# Mutating a minibinder against a JAB domain-containing protein

An aspartate stands out in this binding site, a charged residue on a strand in the company of phenylalanines, a methionine and a histidine. It belongs to the target, a JAB domain-containing protein from Bacillales. All structures here are predicted, and every binding outcome is computed from them rather than measured.

Target sequence: MTTLYLTETAWSQIRRAVGHYPELETGGILLGYKQDANSWIITFASEPGPNALRMQHSILFDDNYLHRIIKRKTRPNSKIQYIGDWHSHTMPRLTPSRTDKNTFVQKSNQNEYRSNSPIMLIVGYNRQKQLMARGYFLEKGIRSFSKIEVQTSQAAQ

Starting binder, 65 residues: MPVELDIISVSELREALKKNGVKDESEVLVRVEGWGDEMTDEDIKQLAEFIKEKFGLDLKLRRVE

Here is the predicted structure of the unmutated complex.
Amino acid sequence: MTTLYLTETAWSQIRRAVGHYPELETGGILLGYKQDANSWIITFASEPGPNALRMQHSILFDDNYLHRIIKRKTRPNSKIQYIGDWHSHTMPRLTPSRTDKNTFVQKSNQNEYRSNSPIMLIVGYNRQKQLMARGYFLEKGIRSFSKIEVQTSQAAQ
Amino acid sequence: MPVELDIISVSELREALKKNGVKDESEVLVRVEGWGDEMTDEDIKQLAEFIKEKFGLDLKLRRVE
Repeated sequence: MTTLYLTETAWSQIRRAVGHYPELETGGILLGYKQDANSWIITFASEPGPNALRMQHSILFDDNYLHRIIKRKTRPNSKIQYIGDWHSHTMPRLTPSRTDKNTFVQKSNQNEYRSNSPIMLIVGYNRQKQLMARGYFLEKGIRSFSKIEVQTSQAAQ
Repeated sequence: MPVELDIISVSELREALKKNGVKDESEVLVRVEGWGDEMTDEDIKQLAEFIKEKFGLDLKLRRVE
């Protein structure tokens, strides 16, 4: 059983970013850490950058901006590191497209986005306008997290 | 002969245009492999407008089929 945790801060960052662009794809990088063999924690989610291109069915990130975030917010020996990417879908389906799968693998091979077990988080609104999420990680292919859980401030105590 | 671009980010776009000597009025075939689905014709139009706004190039973009 594999679980992806998000802090309330990280989830709020994602919800806010998606809320600004409800008809376009948006996204960014994820910072956090792998807690153990079966759990990951996301502590920060970025926007895609000032030069990103958001389109109805696609998004191109601003890598220069994202690289600066990684340098500013992480250190080589710190607990918090780059652990993956997130993006939104404008349709309710939260499974990765062929393009998502190719990008996920391709980014995992780039030095600036190096992670031992990178993750991909896909978000989107359901018919009730609630923001939903599906998570994936890369270990000999793309695998799904069994569970996604947002940690409340009460639970984080 | 059209230039073919295969990109996943905005940084790659700027470098690909420069590397291939793309000039105003150039014909460019694009395959964007960022996040999301494969680009539609509308997405290609938005990309062309973005390139004009950010790089000052008025390109003739077509989607790689």

The start of the binder's first helix lies against target Leu60 to Asn64. A loop spanning binder residues 33 to 40 reaches toward that aspartate, target Asp85, and the second helix covers target Leu53 and Met55.

Round 1. Binder Gly34, in the loop, hydrogen-bonds through its backbone to target Thr103. Would Gly34→Gln strengthen the predicted grip? Result: No, modelled binding stays roughly where it was, and glycine remains. The glutamine rests against target Ile59 and Leu60, but the Thr103 bond goes, as does binder Val32's contact with target Leu60. Gains and losses seem to cancel.

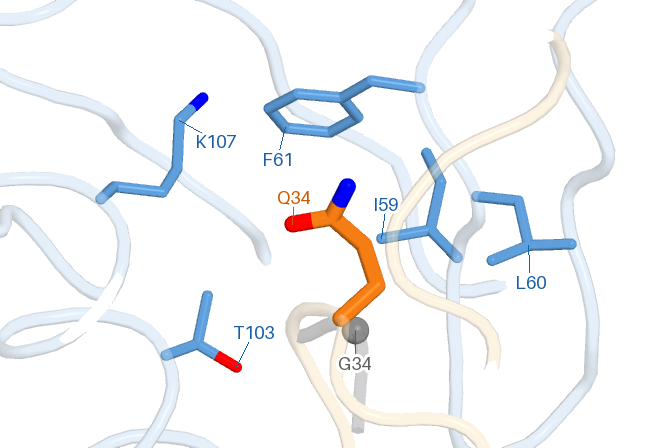
Gly34→Gln, with the old residue in gray, the new one in orange, and target residues including Ile59, Leu60 and Thr103 in blue. Here and below, any dashes link polar atoms that lie close in one sampled model; the description keeps to bonds found in a majority of the models.

Round 2. Binder Asp43, in the second helix, lies against target Met55. Does Asp43→His strengthen or weaken the modelled complex? Result: It weakens it. The variant cannot be placed reliably on the target, so its contacts are unknown. The ring may be too bulky, or the negative charge may be missed.

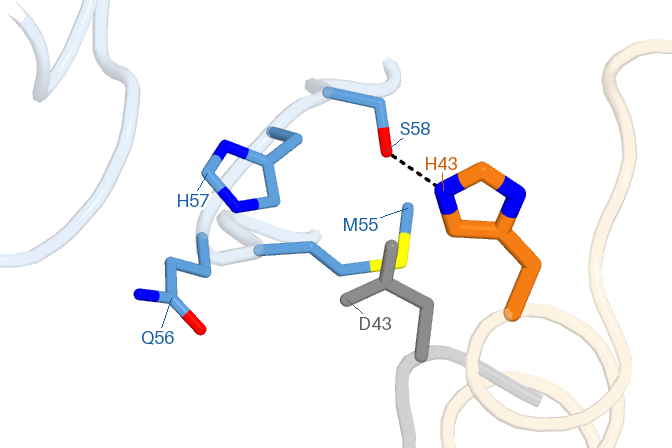
Asp43→His beside target Met55, Gln56, His57 and Ser58.

Round 3. Binder Leu47, a turn further along, touches target Leu53. If Leu47→His were made, would predicted binding suffer? Result: Yes, severely. No dependable pose emerges. Neighbouring leucines shield each other from water, and a polar ring is probably a poor replacement in that pairing.

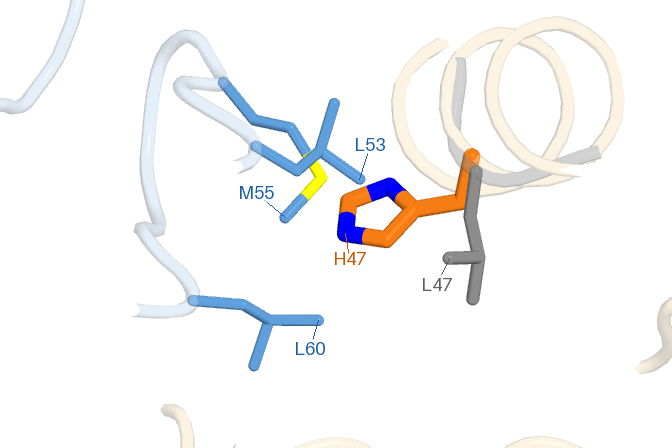
Leu47→His laid onto the earlier design's pose, near target Leu53, Met55 and Leu60.

Round 4. Binder Met39, in the loop, leans on target Met55. Does Met39→Pro favour or disfavour binding? Result: It favours predicted binding, and this becomes the best design so far. The proline has no lasting contact with the target. Elsewhere, binder Ile7 gains target Leu60, while contacts with target Ala52 and Lys107 lapse. Proline's ring restricts the backbone, so it may help by holding the loop in a shape that fits.

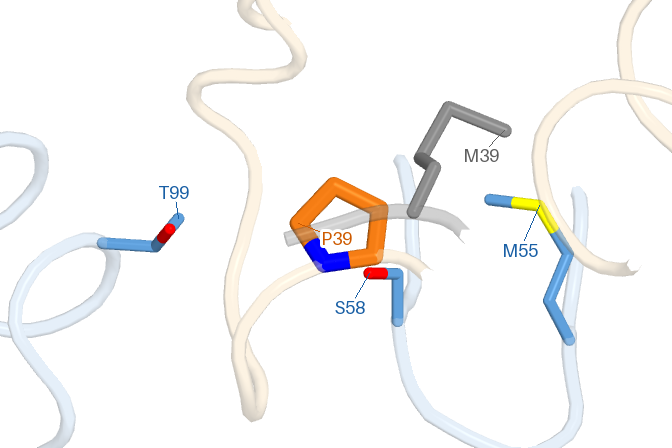
Met39→Pro with target Met55, Ser58 and Thr99.

Round 5. Binder Pro39 has no regular partner on the target. Is it true that Pro39→Val would leave binding unaffected? Result: No, predicted binding drops sharply, and the binder's placement becomes uncertain. Valine is similar in size but does not close a ring onto the backbone, which suggests that loop geometry matters here.

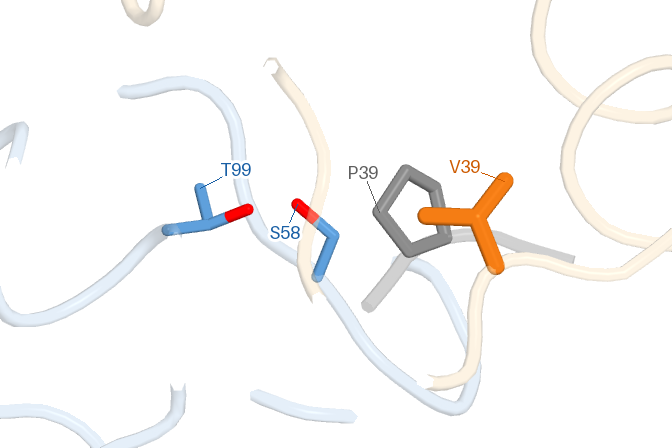
Pro39→Val with target Ser58 and Thr99.

Round 6. Binder Ser11, in the first helix, hydrogen-bonds to target Asp62 and the backbone of Asp63 and Asn64. Would Ser11→Glu tighten the binder's hold? Result: No, it weakens the predicted grip. The glutamate bonds only to target Asn64, and binder Glu12 now sits near the like charge of target Asp63. A short, neutral hydroxyl probably suits this acidic stretch better.

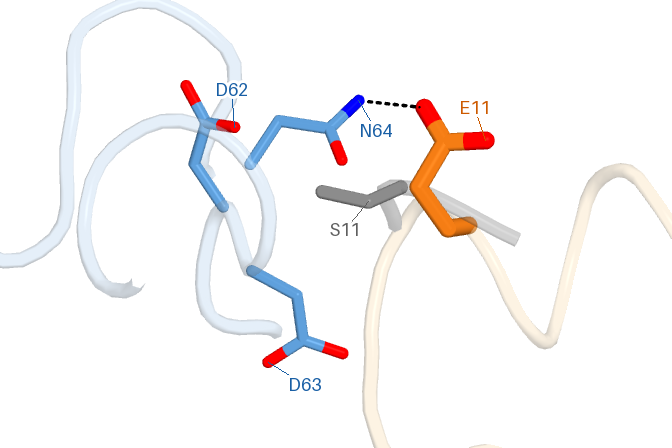
Ser11→Glu beside target Asp62, Asp63 and Asn64.

Round 7. With Pro39 in the binder, its Asp43 still meets target Met55. Does Asp43→His strengthen or weaken this version of the complex? Result: It greatly weakens the modelled complex, again leaving no trustworthy pose. The altered loop apparently does not make up for losing the aspartate.

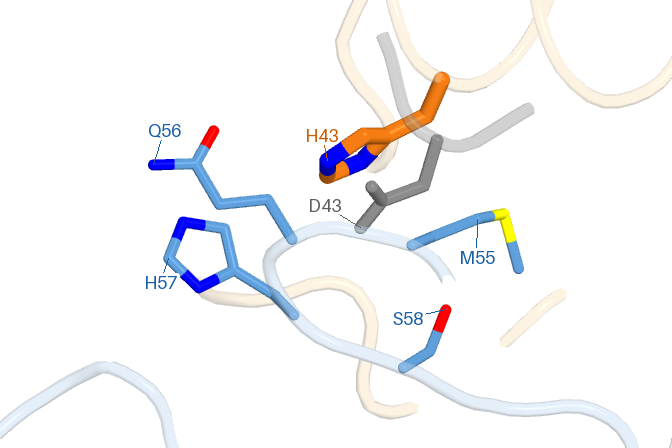
Asp43→His with target residues Met55 to Ser58.

Round 8. A lysine would reverse the charge of binder Asp43, next to target Met55. If Asp43→Lys were made, would binding suffer? Result: Yes, it is predicted to suffer badly. With no reliable pose to inspect, the added length and the positive charge are both plausible causes.

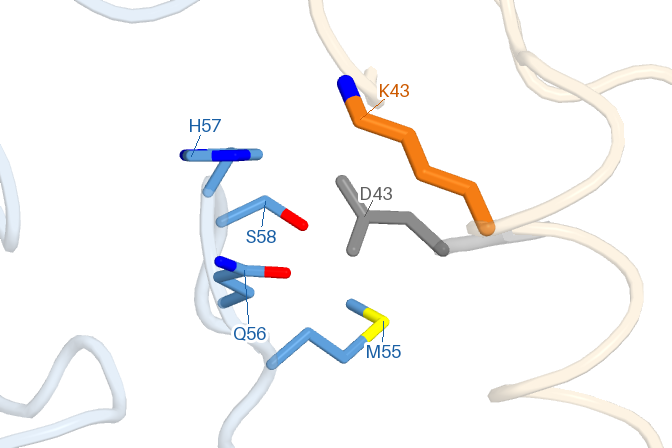
Asp43→Lys near target Met55, Gln56 and His57.

Round 9. Binder Glu38, in the loop, forms a salt bridge with target Arg98 in the starting design, but now only grazes target His57 and Thr99. Does Glu38→Tyr favour or disfavour binding? Result: It strongly disfavours predicted binding, and the pose is unsettled. The glutamate's faint contacts do not explain so large a loss.

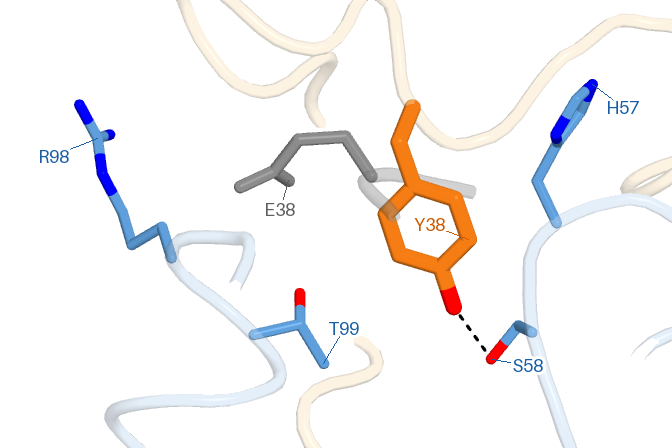
Glu38→Tyr with target His57, Ser58, Arg98 and Thr99.

Round 10. Binder Asp43 is charged, whereas its neighbour, target Met55, is hydrophobic. Is it true that Asp43→Leu would leave binding unaffected? Result: No, computed binding falls steeply, with no dependable placement. Since histidine, lysine and leucine all do worse, the position seems to need the aspartate's small size or its ability to accept hydrogen bonds.

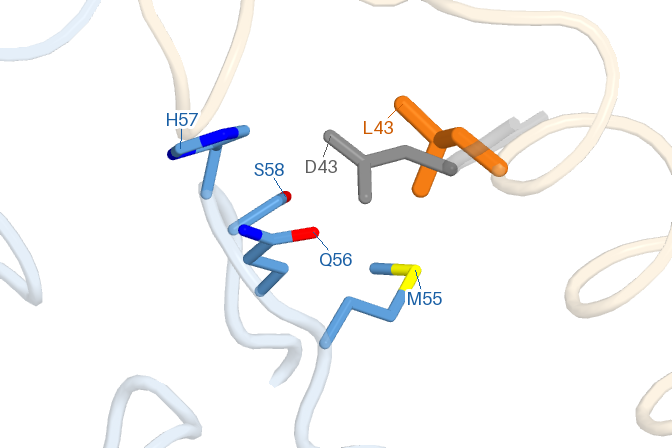
Asp43→Leu alongside target Met55, Gln56 and His57.

Round 11. Binder Trp35, in the loop, nestles among target Phe61, His87, Asp100, Thr103, Phe104 and Met120. It hydrogen-bonds to target Asp85 and pairs backbones with Ile59. Would Trp35→Thr strengthen the grip? Result: No, the predicted grip is far weaker. Threonine makes hydrogen bonds with target Ser58 and Ile59 but lies against His87 alone. It is probably too small to fill the pocket.

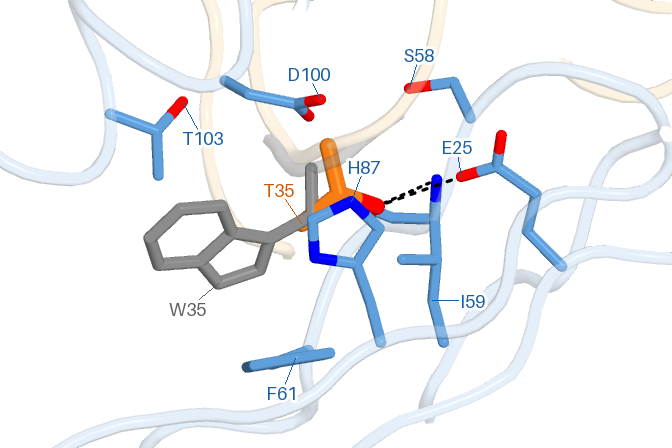
Trp35→Thr among target Ser58, Ile59, Phe61 and His87.

Round 12. The pocket around binder Trp35 offers polar groups as well as hydrophobic walls. Does Trp35→Glu strengthen or weaken the complex? Result: It is predicted to weaken it greatly. Glutamate touches target Ile59 and Phe61 and hydrogen-bonds to His87, but brings its charge close to target Asp85 and Asp100. Repulsion likely adds to the cost of losing the large ring.

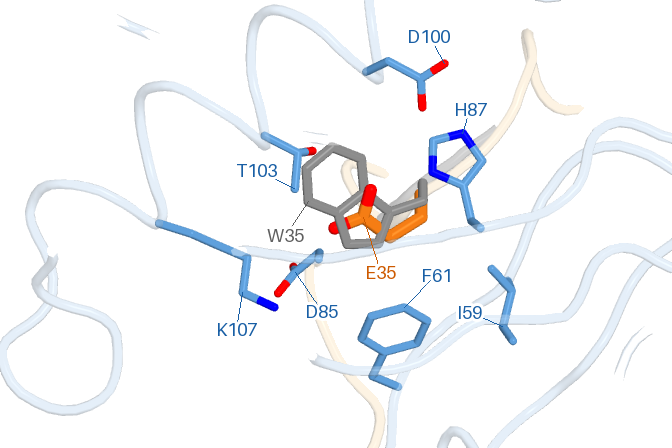
Trp35→Glu among target Phe61, Asp85, His87 and Asp100.

Round 13. The backbone of binder Gly36, next in the loop, hydrogen-bonds to target Ser97 and Asp100. If Gly36→Gln were made, would binding suffer? Result: No, predicted binding holds steady, and glycine is retained. The binder shifts, exchanging those bonds for others with target Glu25, His57, Thr90, Met91 and Arg93. The new contacts seem only to repay what the move costs.

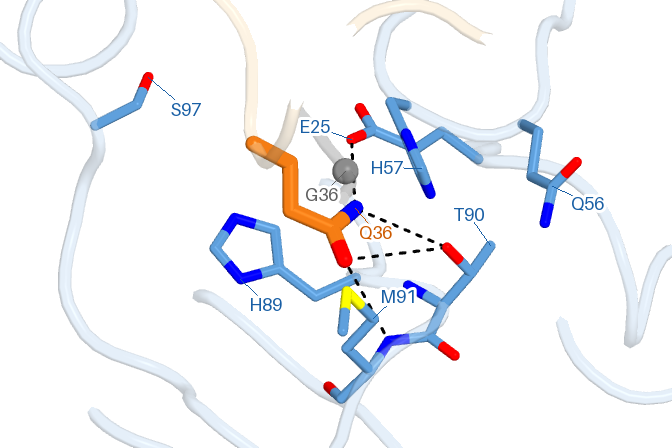
Gly36→Gln, with the old binder laid onto the new pose, near target Glu25, His57, Thr90 and Met91.

Round 14. Binder Glu65 ends the chain and has no persistent contact with the target. Does Glu65→Lys favour or disfavour predicted binding? Result: It does neither, and the mutation is not kept. Lysine also finds no steady partner, which is presumably why the reversed charge matters so little.

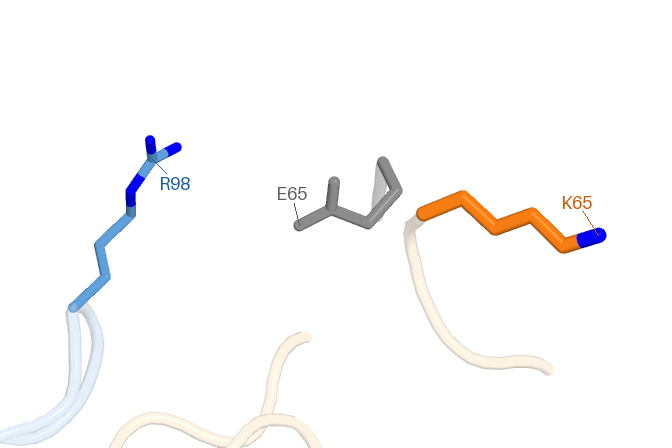
Glu65→Lys with target Arg98.

Round 15. Binder Pro39 still sits in the loop without a firm target contact. Is it true that Pro39→Gln would leave binding unaffected? Result: No, predicted binding drops a long way, and no reliable pose is found. As with valine, the likely cause is the loss of proline's restraint on the backbone.

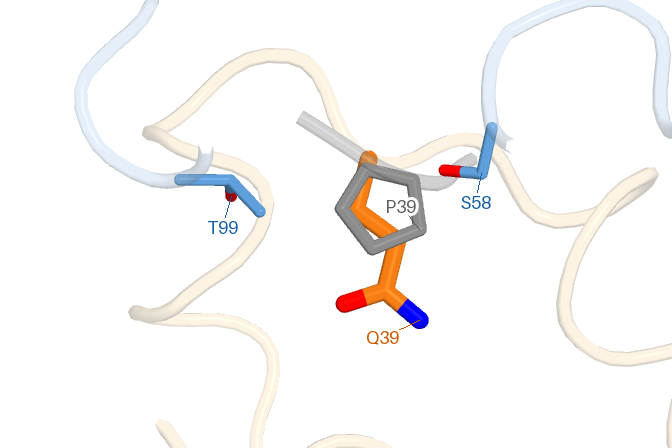
Pro39→Gln laid onto the earlier design's pose, with target Ser58 and Thr99.

Round 16. Binder Gln46, in the second helix, just brushes target Leu53, Met55 and Gln56. Would Gln46→Arg strengthen the grip? Result: Yes, it strengthens predicted binding and joins Pro39 in the best design so far. Arginine lies against target Met55. Binder Asp37 gains contacts with target Ser58 and Ser97, and binder Asp43 with target Gln56. Arginine's long stem may cover the methionine better and help seat the nearby loop.

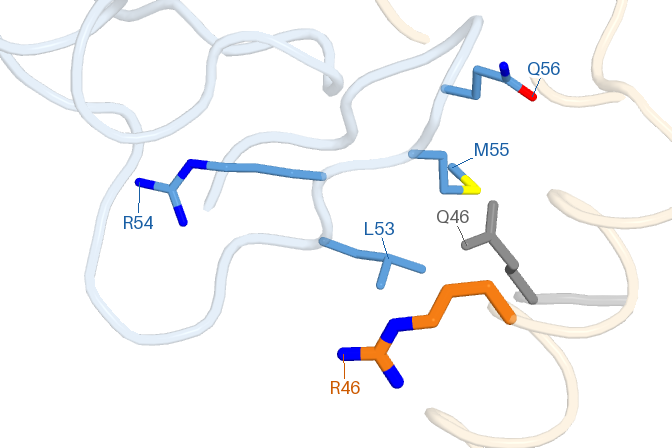
Gln46→Arg beside target Leu53, Arg54, Met55 and Gln56.

Round 17. Binder Ile8, in the short loop before the first helix, makes only glancing contact with target Leu60 and Gln106. Does Ile8→Pro strengthen or weaken the complex? Result: It strengthens the modelled complex and is carried forward. Proline merely skims target Leu60, so contacts do not account for the gain. It may stiffen the approach to the helix.

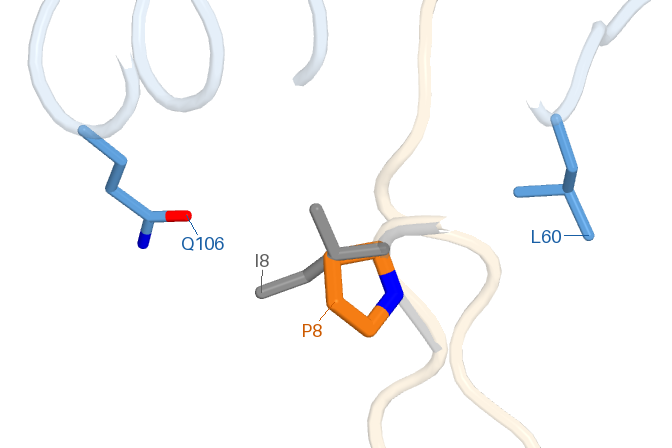
Ile8→Pro with target Leu60 and Gln106.

Round 18. Binder Pro39 now lightly touches target His57 and Ser58. If Pro39→His were made, would binding suffer? Result: Yes, predicted binding suffers heavily. Histidine rests on target His57, but the binder moves, and its Ile7 and Val10 come away from target Leu60. New hydrogen bonds to target Asp63 and Gln110 apparently cannot compensate. This again fits a role for proline in shaping the loop.

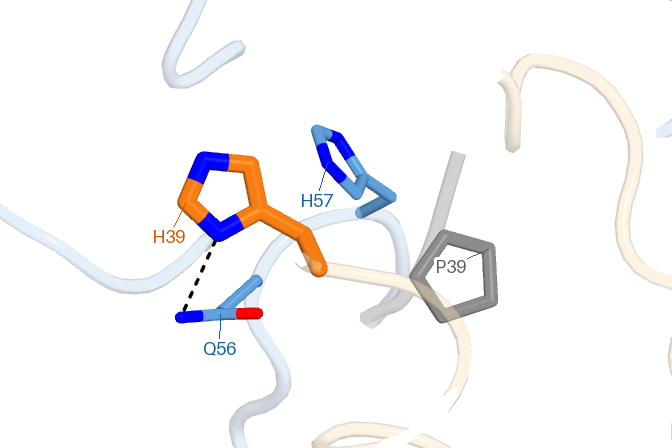
Pro39→His, with the old binder laid onto the new pose, near target Gln56 and His57.

Round 19. Binder Gly36 keeps its backbone bonds to target Ser97 and Asp100. Does Gly36→Glu favour or disfavour binding? Result: It strongly disfavours predicted binding. Glutamate forms a salt bridge with target Arg93, but the pose shifts, the glycine's bonds vanish and binder Val10 loses target Asn51 and Asp62. Both side chains tried here displace the binder, and perhaps only glutamine's broader hydrogen bonding offsets the move.

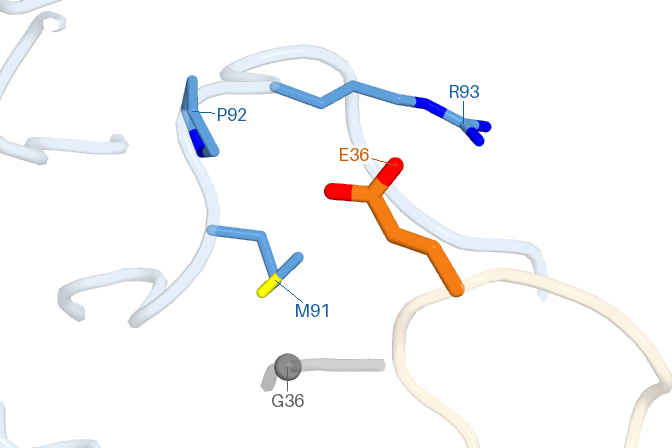
Gly36→Glu, with the old binder laid onto the new pose, near target Met91, Pro92 and Arg93.

The best design overall carries Ile8→Pro, Met39→Pro and Gln46→Arg. It is predicted to bind far better than the start, and its interface is modelled with confidence.

Final binder: MPVELDIPSVSELREALKKNGVKDESEVLVRVEGWGDEPTDEDIKRLAEFIKEKFGLDLKLRRVE

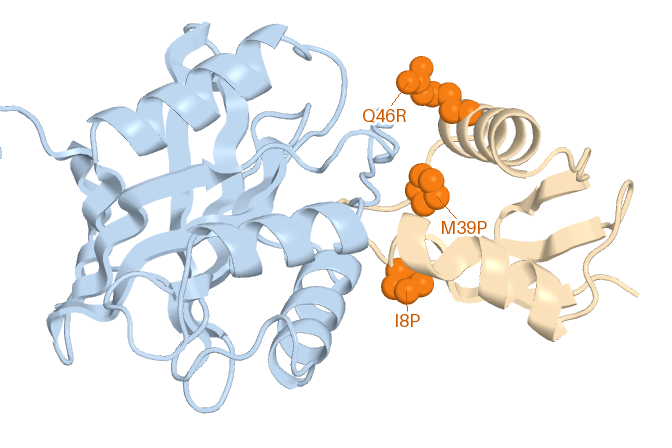
The whole final complex, with the target pale blue, the binder pale orange and the side chains that differ from the start as orange spheres.

What does this target want from a binder? The predictions favour a tryptophan at binder position 35, filling the pocket lined by target Phe61, His87, Phe104 and Met120 while hydrogen-bonding to Asp85. Glycines on either side make backbone bonds to the target, and glutamine improves on neither. Proline is preferred at binder positions 8 and 39, probably for the shape it gives the chain.

In the binder's second helix, the predictions favour hydrophobic Leu47 against target Leu53 and a long Arg46 over target Met55. They also favour binder Asp43, which in the final model hydrogen-bonds to the backbone of target Gln56 and His57, a plausible reason why none of its replacements matches it. In the first helix, Val10 pairs backbones with target Phe61, and a small, polar Ser11 suits the target's acidic stretch.

The models argue against a small or acidic residue at binder position 35, glutamate at 11 or 36, tyrosine at 38, histidine at 47, and giving up Pro39 or Asp43. A new contact, even a salt bridge, may bring no predicted gain if the binder must leave its seat to make it.